# Variants of a minibinder against CDP-paratose 2-epimerase

The starting design is a three-helix, 70-residue minibinder that sits against bacterial CDP-paratose 2-epimerase mainly through its first helix.

Target: MSENESIEIGNKINIYNNGLWSYKLETEQLIKSNIKKVFDFYATPKNLNLITPPFLNFKILGNFIDTTAEGMEFTYKLKLHKIPVFWKSRIEQWDPPNKFVDKQLFGPYLKWHHYHFFEAVGDLTKVIDIVYYTVPGGALIHKLFVKKDLINIFNYRKKSLDNIFN

Starting binder: MSELEQLYQRFLQLFGKLQATPESDEAGRRRYRRQQRETLLEIAATAKAEGYGDADVNEADEIREIFERQ

Here is the predicted structure of the unmutated complex.
């Protein structure tokens, strides 16, 4: 494992250096619902609207079905700092109810590779997010803008999931 | 809107333009890459003027060195 620069210990969101202009974000959350229900929530693409901050004006484009499978691609429109951005991702791995992985094909990062893990803990579910991402503009842009954006986005997501599953 | 926010908006627009420029359009890609570097330098200068510490400025100098000293 490559060296880590200082660890950002925000309670429940950790960010590490992961090479040139590259970072690793890790977070986890315990959800009061069984693993099948939690995974099915994530497997329904329109549910992303429920856990994405309103300031991003997030919209999933085109026709989509309620099923998700390995190799499917999704295109989103959103506003990042008021700038319209299109984001296209592909489901790289799909292993219900325990795991799926998506990867940016086109979007605001040089790389964005997002692992979603789901673990049963009794009647509850532990959801783990691991994101490997590469920032255009490197450490300067990350420190000034991207790190704060991601912390805000994932905190909003956690709060939304708590509200939905409480 | 702050000057840093406006500069970051410009940076995001330039990143999008660079991504939309075909690999065969080398002159276009060089132009957007240059504009991105200039925007990064403006962000660094503005951050310093707004009181960001020397550590933040040193990171910007590192980026500038990569882009300019090659």
């Amino acid at each position: 494992m490559s060296e880590n620069e200082s660890i950002e210990i925000g309670n429940k969101i950790n960010i590490y250096n992961n090479g040139l202009w590259s970072y690793k974000l890790e977070t986890e959350q315990l959800i009061k619902s069984n693993i099948k229900k939690v995974f099915d929530f994530y497997a329904t693409p329109k549910n992303l609207n429920l856990i994405t901050p309103p300031f991003l004006n997030f919209k999933i484009l085109g026709n989509f079905i309620d099923t998700t499978a390995e190799g499917m691609e999704f295109t989103y429109k959103l506003k990042l700092h008021k700038i319209p951005v299109f984001w296209k991702s592909r489901i790289e791995q799909w292993d219900p109810p325990n795991k799926f992985v998506d990867k940016q094909l086109f979007g605001p990062y040089l790389k964005w590779h997002h692992y979603h893990f789901f673990e049963a803990v009794g009647d509850l579910t532990k959801v783990i997010d691991i994101v490997y991402y590469t920032v255009p503009g490197g450490a300067l842009i990350h420190k000034l803008f991207v790190k704060k954006d991601l912390i805000n986005i994932f905190n909003y997501r956690k709060k939304s999931l708590d509200n939905i599953f409480n | 809107m702050s000057e840093l926010e406006q500069l970051y908006q410009r940076f995001l627009q330039l990143f999008g333009k660079l991504q939309a420029t075909p690999e065969s359009d080398e002159a276009g890609r060089r132009r957007y890459r240059r504009q991105q570097r200039e925007t990064l330098l403006e962000i660094a200068a503005t951050a310093k003027a707004e009181g960001y510490g020397d550590a933040d400025v040193n990171e910007a100098d590192e980026i500038r060195e990569i882009f300019e000293r090659q």

Binder helix 1 runs from target Phe145 and Ile141 across the loops bearing target His81, Ile83, Pro108 and Pro136. Helix 2, the following loop and helix 3 meet the target helix between Ala139 and Phe145. All structures are predicted, and each mutation's effect is inferred from the modelled interface rather than measured.

## F11T and Q19L

In binder helix 1, Phe11 rests on target Pro136 and Ile141, while Gln19 hydrogen-bonds to the backbone of target Gly107. Replacing both brings a large predicted loss, and the starting design remains the incumbent. Thr11 has no stable contact, and Leu19 trades the hydrogen bond for packing on target Phe106. Either the missing ring or the missing bond could be responsible.

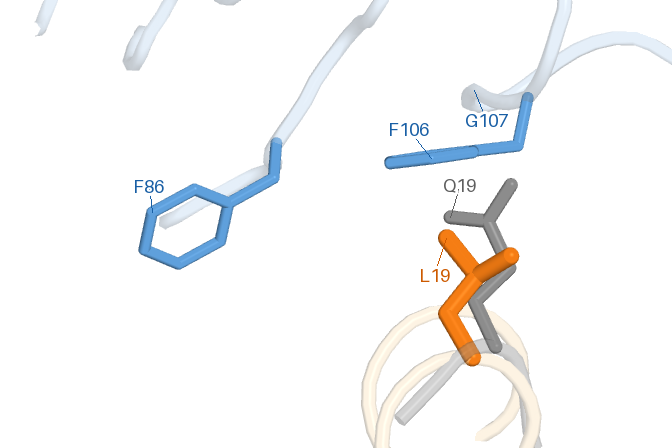
Q19L near target Phe106 and Gly107, with the old binder laid onto the new pose, the old side chain gray, the new one orange and target residues blue. Only one of the repeated predictions is pictured each time, with dashes for its possible hydrogen bonds; the description keeps to bonds found in a majority of the models.

## L4V

Binder Leu4, early in helix 1, lies against target Phe145. With valine, computed binding is about level, and the incumbent stays. Val4 still reaches Phe145 in a shifted pose, which suggests that the interface can adjust to a shorter hydrophobic side chain here.

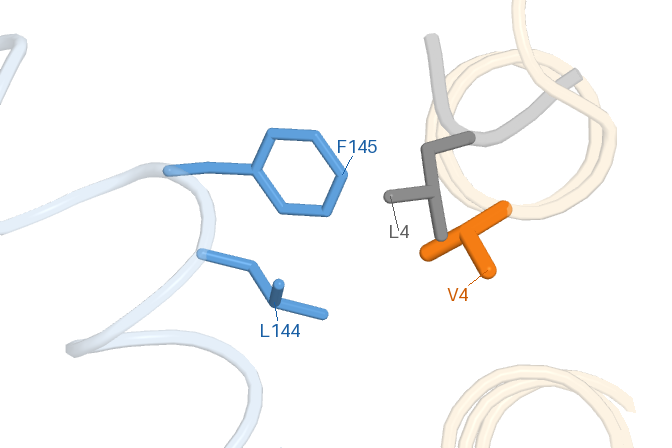
L4V beside target Leu144 and Phe145.

## Y8L

Binder Tyr8 spans target His81, Ile141 and Phe145 from helix 1. Computed binding goes down with leucine, which is not kept. Leu8 retains His81 and Phe145 but misses Ile141, so a broad aromatic ring probably fills this site better.

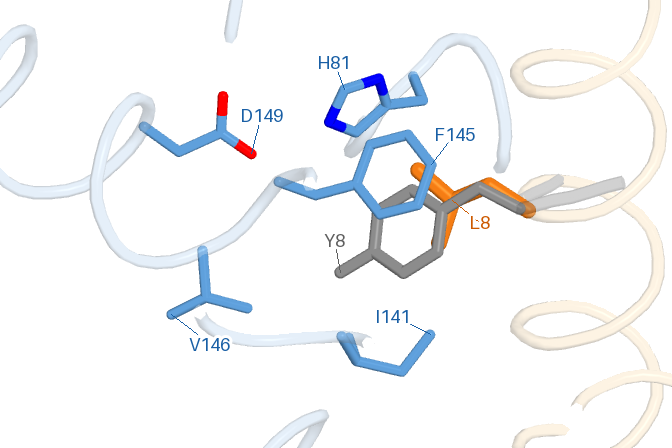
Y8L among target His81, Ile141 and Phe145.

## L12Y and A44L

Binder Leu12 in helix 1 contacts target Leu80 and Ile83, and Ala44 in helix 2 grazes target Leu140. The pair gives a predicted loss and is dropped. Tyr12 keeps Ile83 but leaves Leu80 for target Val85 and Pro108, while Leu44 settles against Leu140. Tyrosine may be too bulky for the leucine's niche, although neither mutation is tested alone.

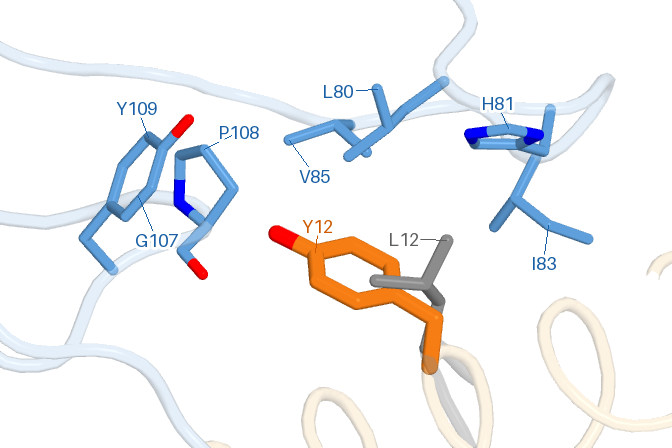
L12Y with target Leu80, Ile83, Val85 and Pro108.

## F11H

Histidine replaces binder Phe11, the ring lying on target Pro136 and Ile141. The result is a predicted gain, and this variant becomes the incumbent. His11 stays against Ile141 and hydrogen-bonds to the Pro136 backbone, while binder Phe15 picks up target Tyr109. The likely advantage is a ring that can both pack and donate a hydrogen bond to a carbonyl.

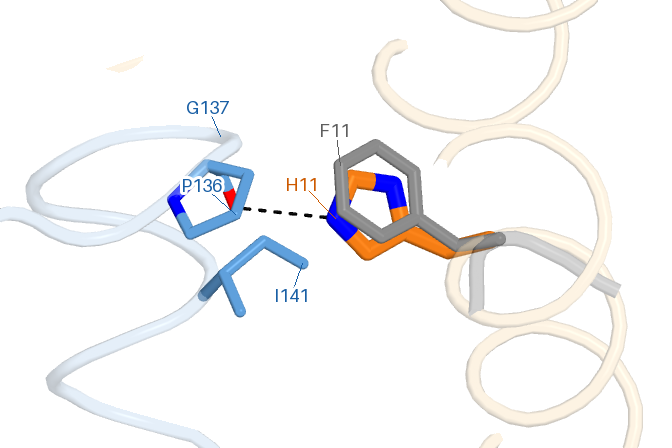
F11H next to target Pro136, Gly137 and Ile141.

## I66S

Binder Ile66 in helix 3 leans on target Trp21. Serine leaves computed binding essentially unchanged and is not adopted. Ser66 still touches Trp21, so isoleucine's hydrophobic bulk appears to add little.

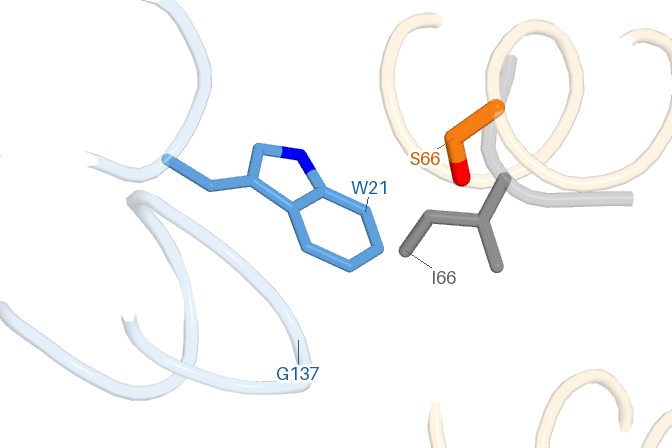
I66S near target Trp21 and Gly137.

## E5K and E62T

Binder Glu5 in helix 1 packs against and hydrogen-bonds to target His81, while Glu62 in helix 3 only brushes target Trp21. Computed binding goes down, and the incumbent holds. Lys5 keeps the packing without the bond, and Thr62 remains marginal. Binder His11 and Ala47 also lose target Ile141 and Leu144, respectively, so the cost may be spread across the interface.

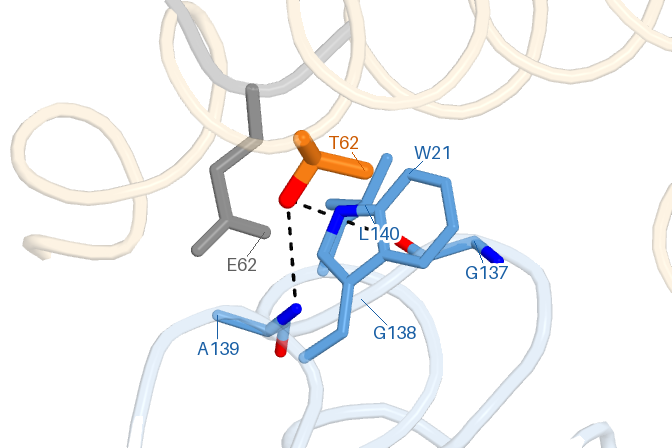
E62T with target Trp21 and Gly137 through Leu140.

## D54L and E65L

Neither binder Asp54, in the loop after helix 2, nor Glu65 in helix 3 has a lasting target contact. Two leucines yield a predicted gain, and both are carried forward. Leu54 meets target Leu140, and Leu65 meets target Leu20 and Trp21. Binder Val57 now also reaches target Ala139 and Leu140, and the binder Gly53 backbone hydrogen-bonds to target Lys143. Covering more hydrophobic surface plausibly helps, though each leucine's share is unknown.

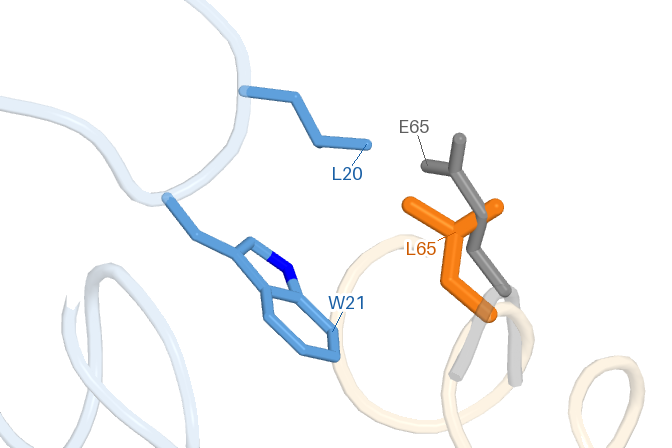
E65L beside target Leu20 and Trp21.

## A47L and L65S

Binder Ala47 in helix 2 sits against target Leu144, and Leu65 covers target Leu20 and Trp21. Computed binding goes down sharply, so neither mutation is kept. Leu47 still touches Leu144, but Ser65 disengages, and binder Leu4, Ala44 and Tyr52 lose contacts along the target helix. Crowding at position 47 and uncovering Trp21 could both contribute.

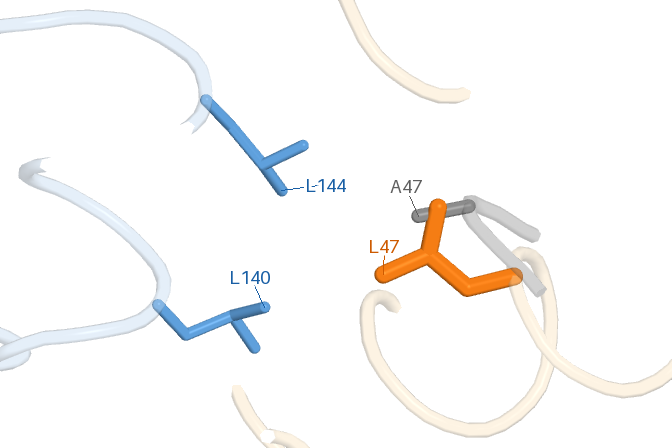
A47L near target Leu140 and Leu144.

## Y8I, H11V and L12M

Binder Tyr8 contacts target His81, Ile141 and Phe145, His11 engages target Pro136 and Ile141, and Leu12 touches target Leu80 and Ile83. The predicted loss is large, and the incumbent stands. The variant cannot be placed reliably, so its contacts offer no explanation, but reshaping three central side chains may spoil the fit of helix 1.

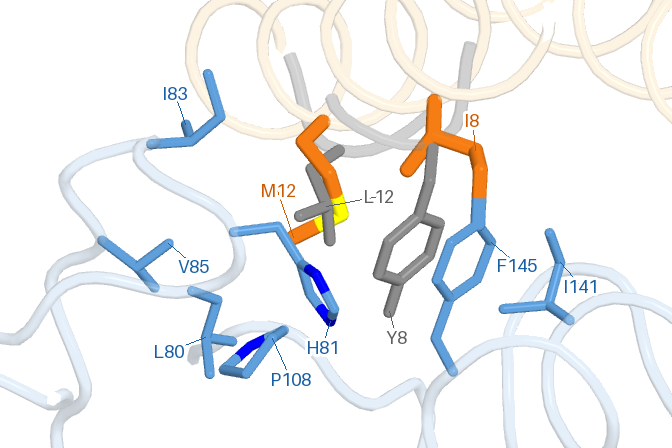
Y8I and L12M with target Leu80, His81, Ile83, Ile141 and Phe145.

## Q6R, G53D and E62D

Binder Gln6 in helix 1 has no regular target partner, and the Gly53 backbone bonds to target Lys143. In the incumbent, Glu62 hydrogen-bonds to target Trp21 and lies on target Gly138 and Ala139. Computed binding goes up, and all three mutations are retained. Arg6 remains free of the target, while Asp53 and Asp62 preserve the existing hydrogen bonds. These contacts do not explain the improvement, though added negative charge near Lys143 might help.

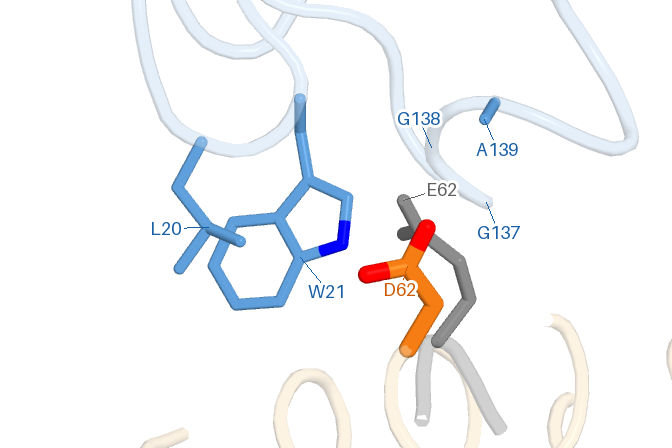
E62D near target Trp21, Gly138 and Ala139.

## Q13I and I66A

Binder Gln13 in helix 1 touches target Ile83, and Ile66 touches target Trp21 and Gly137. No clear predicted gain or loss follows, leaving the incumbent in place. Ile13 keeps Ile83 and Ala66 keeps Trp21, consistent with two tolerant positions.

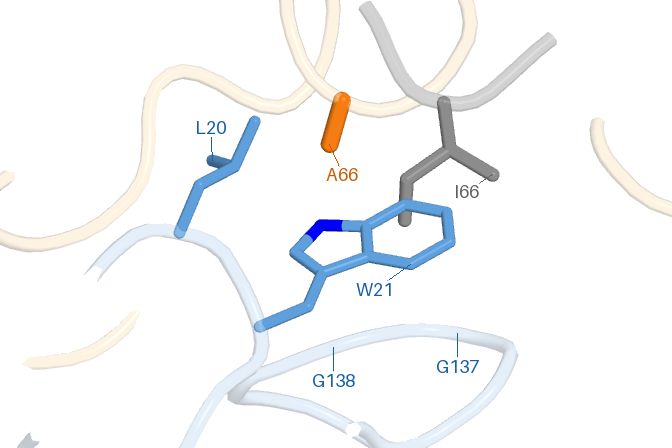
I66A beside target Trp21 and Gly137.

## Y8I, H11L and V57M

Binder Tyr8 lies across target His81, Ile141 and Phe145, with His11 on target Pro136 and Ile141. In the binder loop, Val57 rests on target Ala139 and Leu140. This variant shows a large predicted loss and is set aside. Ile8 keeps the same partners and Met57 adds target Lys143, but Leu11 cannot hydrogen-bond to Pro136. Binder Phe15 also loses target Tyr109, Leu110 and Pro136, suggesting that helix 1 seats less well without the two rings.

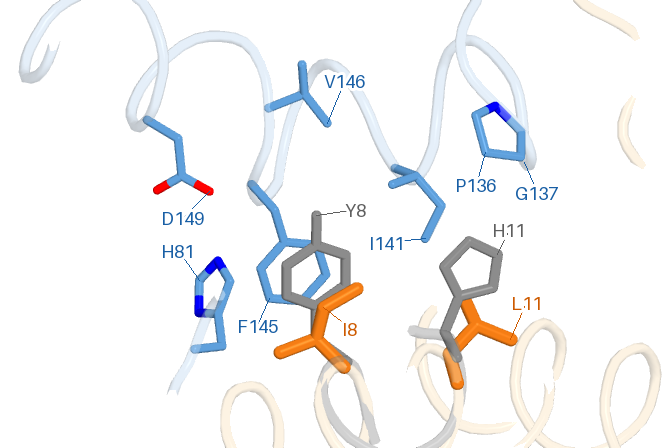
Y8I and H11L among target His81, Pro136, Ile141 and Phe145.

## D62P and I66A

Binder Asp62 hydrogen-bonds to target Trp21, while Ile66 contacts target Trp21 and Gly137. Computed binding hardly moves, and the incumbent is retained. Pro62 only skims Trp21 and Ala66 makes no persistent contact, so these particular interactions seem dispensable.

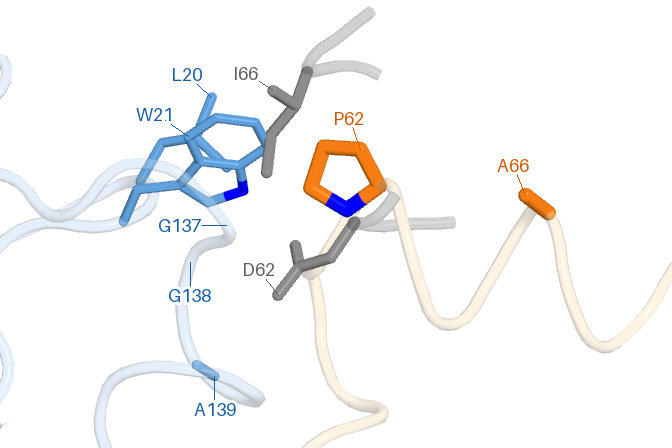
D62P and I66A near target Trp21 and Gly137.

## E5D and I66V

These mutations shorten binder Glu5, which hydrogen-bonds to target His81, and binder Ile66, which meets target Trp21 and Gly137. The incumbent stays, as computed binding is much the same. Asp5 loses touch with the target, while Val66 keeps Trp21. The missing His81 bond alone is therefore unlikely to explain the earlier predicted loss with E5K and E62T.

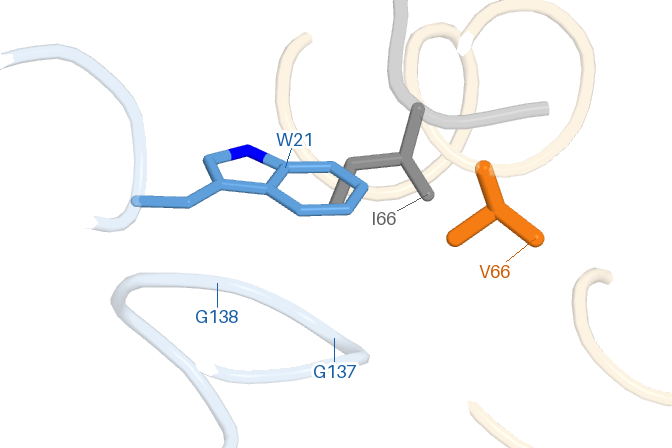
I66V with target Trp21, Gly137 and Gly138.

## H11F and E59L

Binder His11 bonds to the target Pro136 backbone and touches target Ile141, while Glu59 in helix 3 grazes target Leu140. A predicted gain makes this variant the incumbent. Phe11 covers target Pro136, Gly137 and Ile141, and Leu59 remains peripheral. Binder Asp61 gains packing and a backbone hydrogen bond with target Trp21 as Asp62 loses its bond there. Because histidine was favored over phenylalanine earlier, the benefit may come from E59L or the changed background.

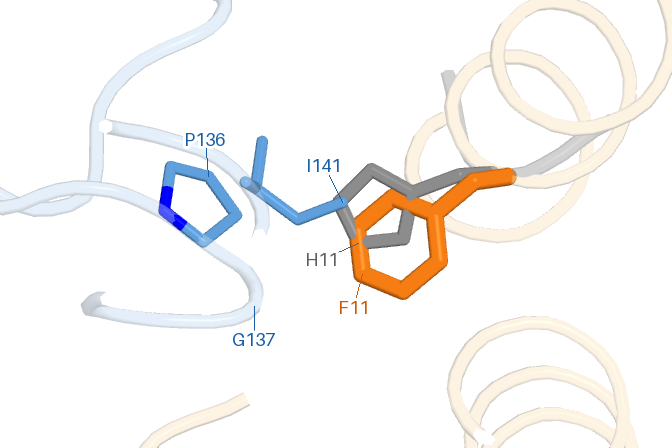
H11F next to target Pro136, Gly137 and Ile141.

## Q9N, D61Y and D62Y

Binder Gln9 in helix 1 bonds to the target His81 backbone and touches target Ile83, and Asp61 engages target Trp21. Binder Asp62 lies along target Gly137 to Ala139, hydrogen-bonding to the Ala139 and Leu140 backbone. Computed binding goes down steeply, and the variant is discarded. Asn9 keeps only Ile83, Tyr61 disengages, and Tyr62 moves to target Leu20. Losing hydrogen bonds at several sites is a likely cause.

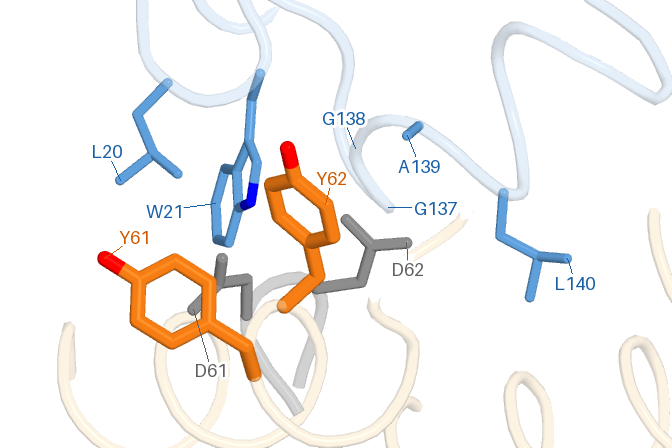
D61Y and D62Y near target Leu20, Trp21, Ala139 and Leu140.

## I43N, D62Q and R64I

Binder Ile43 in helix 2 presses on target Leu140 and Phe145. In helix 3, Asp62 bonds to the target Ala139 and Leu140 backbone, and Arg64 lies against target Trp21. A large predicted loss leaves the incumbent unchanged. No dependable binding arrangement emerges. Polar asparagine in a hydrophobic patch is a plausible cause, but the other mutations may contribute.

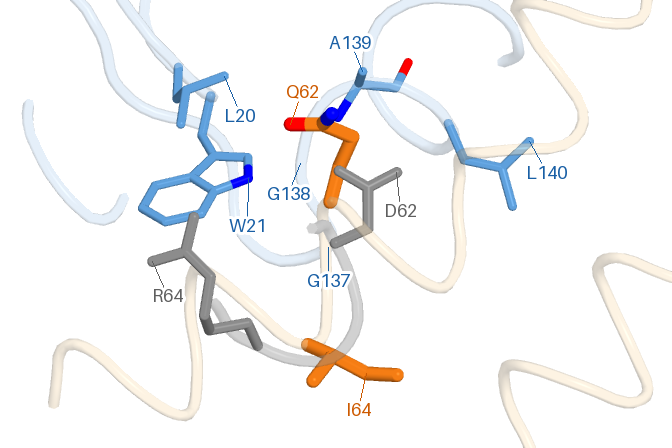
D62Q and R64I near target Trp21, Ala139 and Leu140, with the variant laid onto the earlier design's pose.

## The final design: Q6R, G53D, D54L, E59L, E62D and E65L

The best design overall is the incumbent formed by H11F and E59L, which restores the original Phe11. It shows a large predicted gain over the start and has a confidently modelled interface.

Final binder: MSELERLYQRFLQLFGKLQATPESDEAGRRRYRRQQRETLLEIAATAKAEGYDLADVNLADDIRLIFERQ

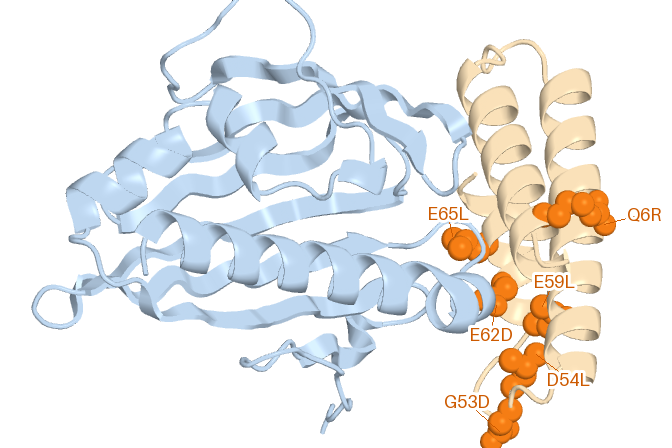
The final complex, with the target pale blue, the binder pale orange and side chains that differ from the start as orange spheres.

The predictions favor a binder helix 1 with rings at positions 8 and 11 around target Ile141: tyrosine at 8, and phenylalanine or histidine at 11. Evidence from combined mutations also supports keeping binder Leu12, hydrophobic Ile43, small Ala47, and the glutamines at 9 and 19 that reach the target backbone.

Beyond this core, they favor leucines at binder positions 54 and 65 to cover target Leu140 and Trp21. Binder Asp62 suits the backbone at the start of the target helix, although proline is tolerated in an earlier background, and positions 4, 13 and 66 appear permissive. The changes to avoid are aliphatic replacements for the central rings and, less certainly, extra bulk at 12, 47, 61 or 62 and polar side chains at 43 or 65.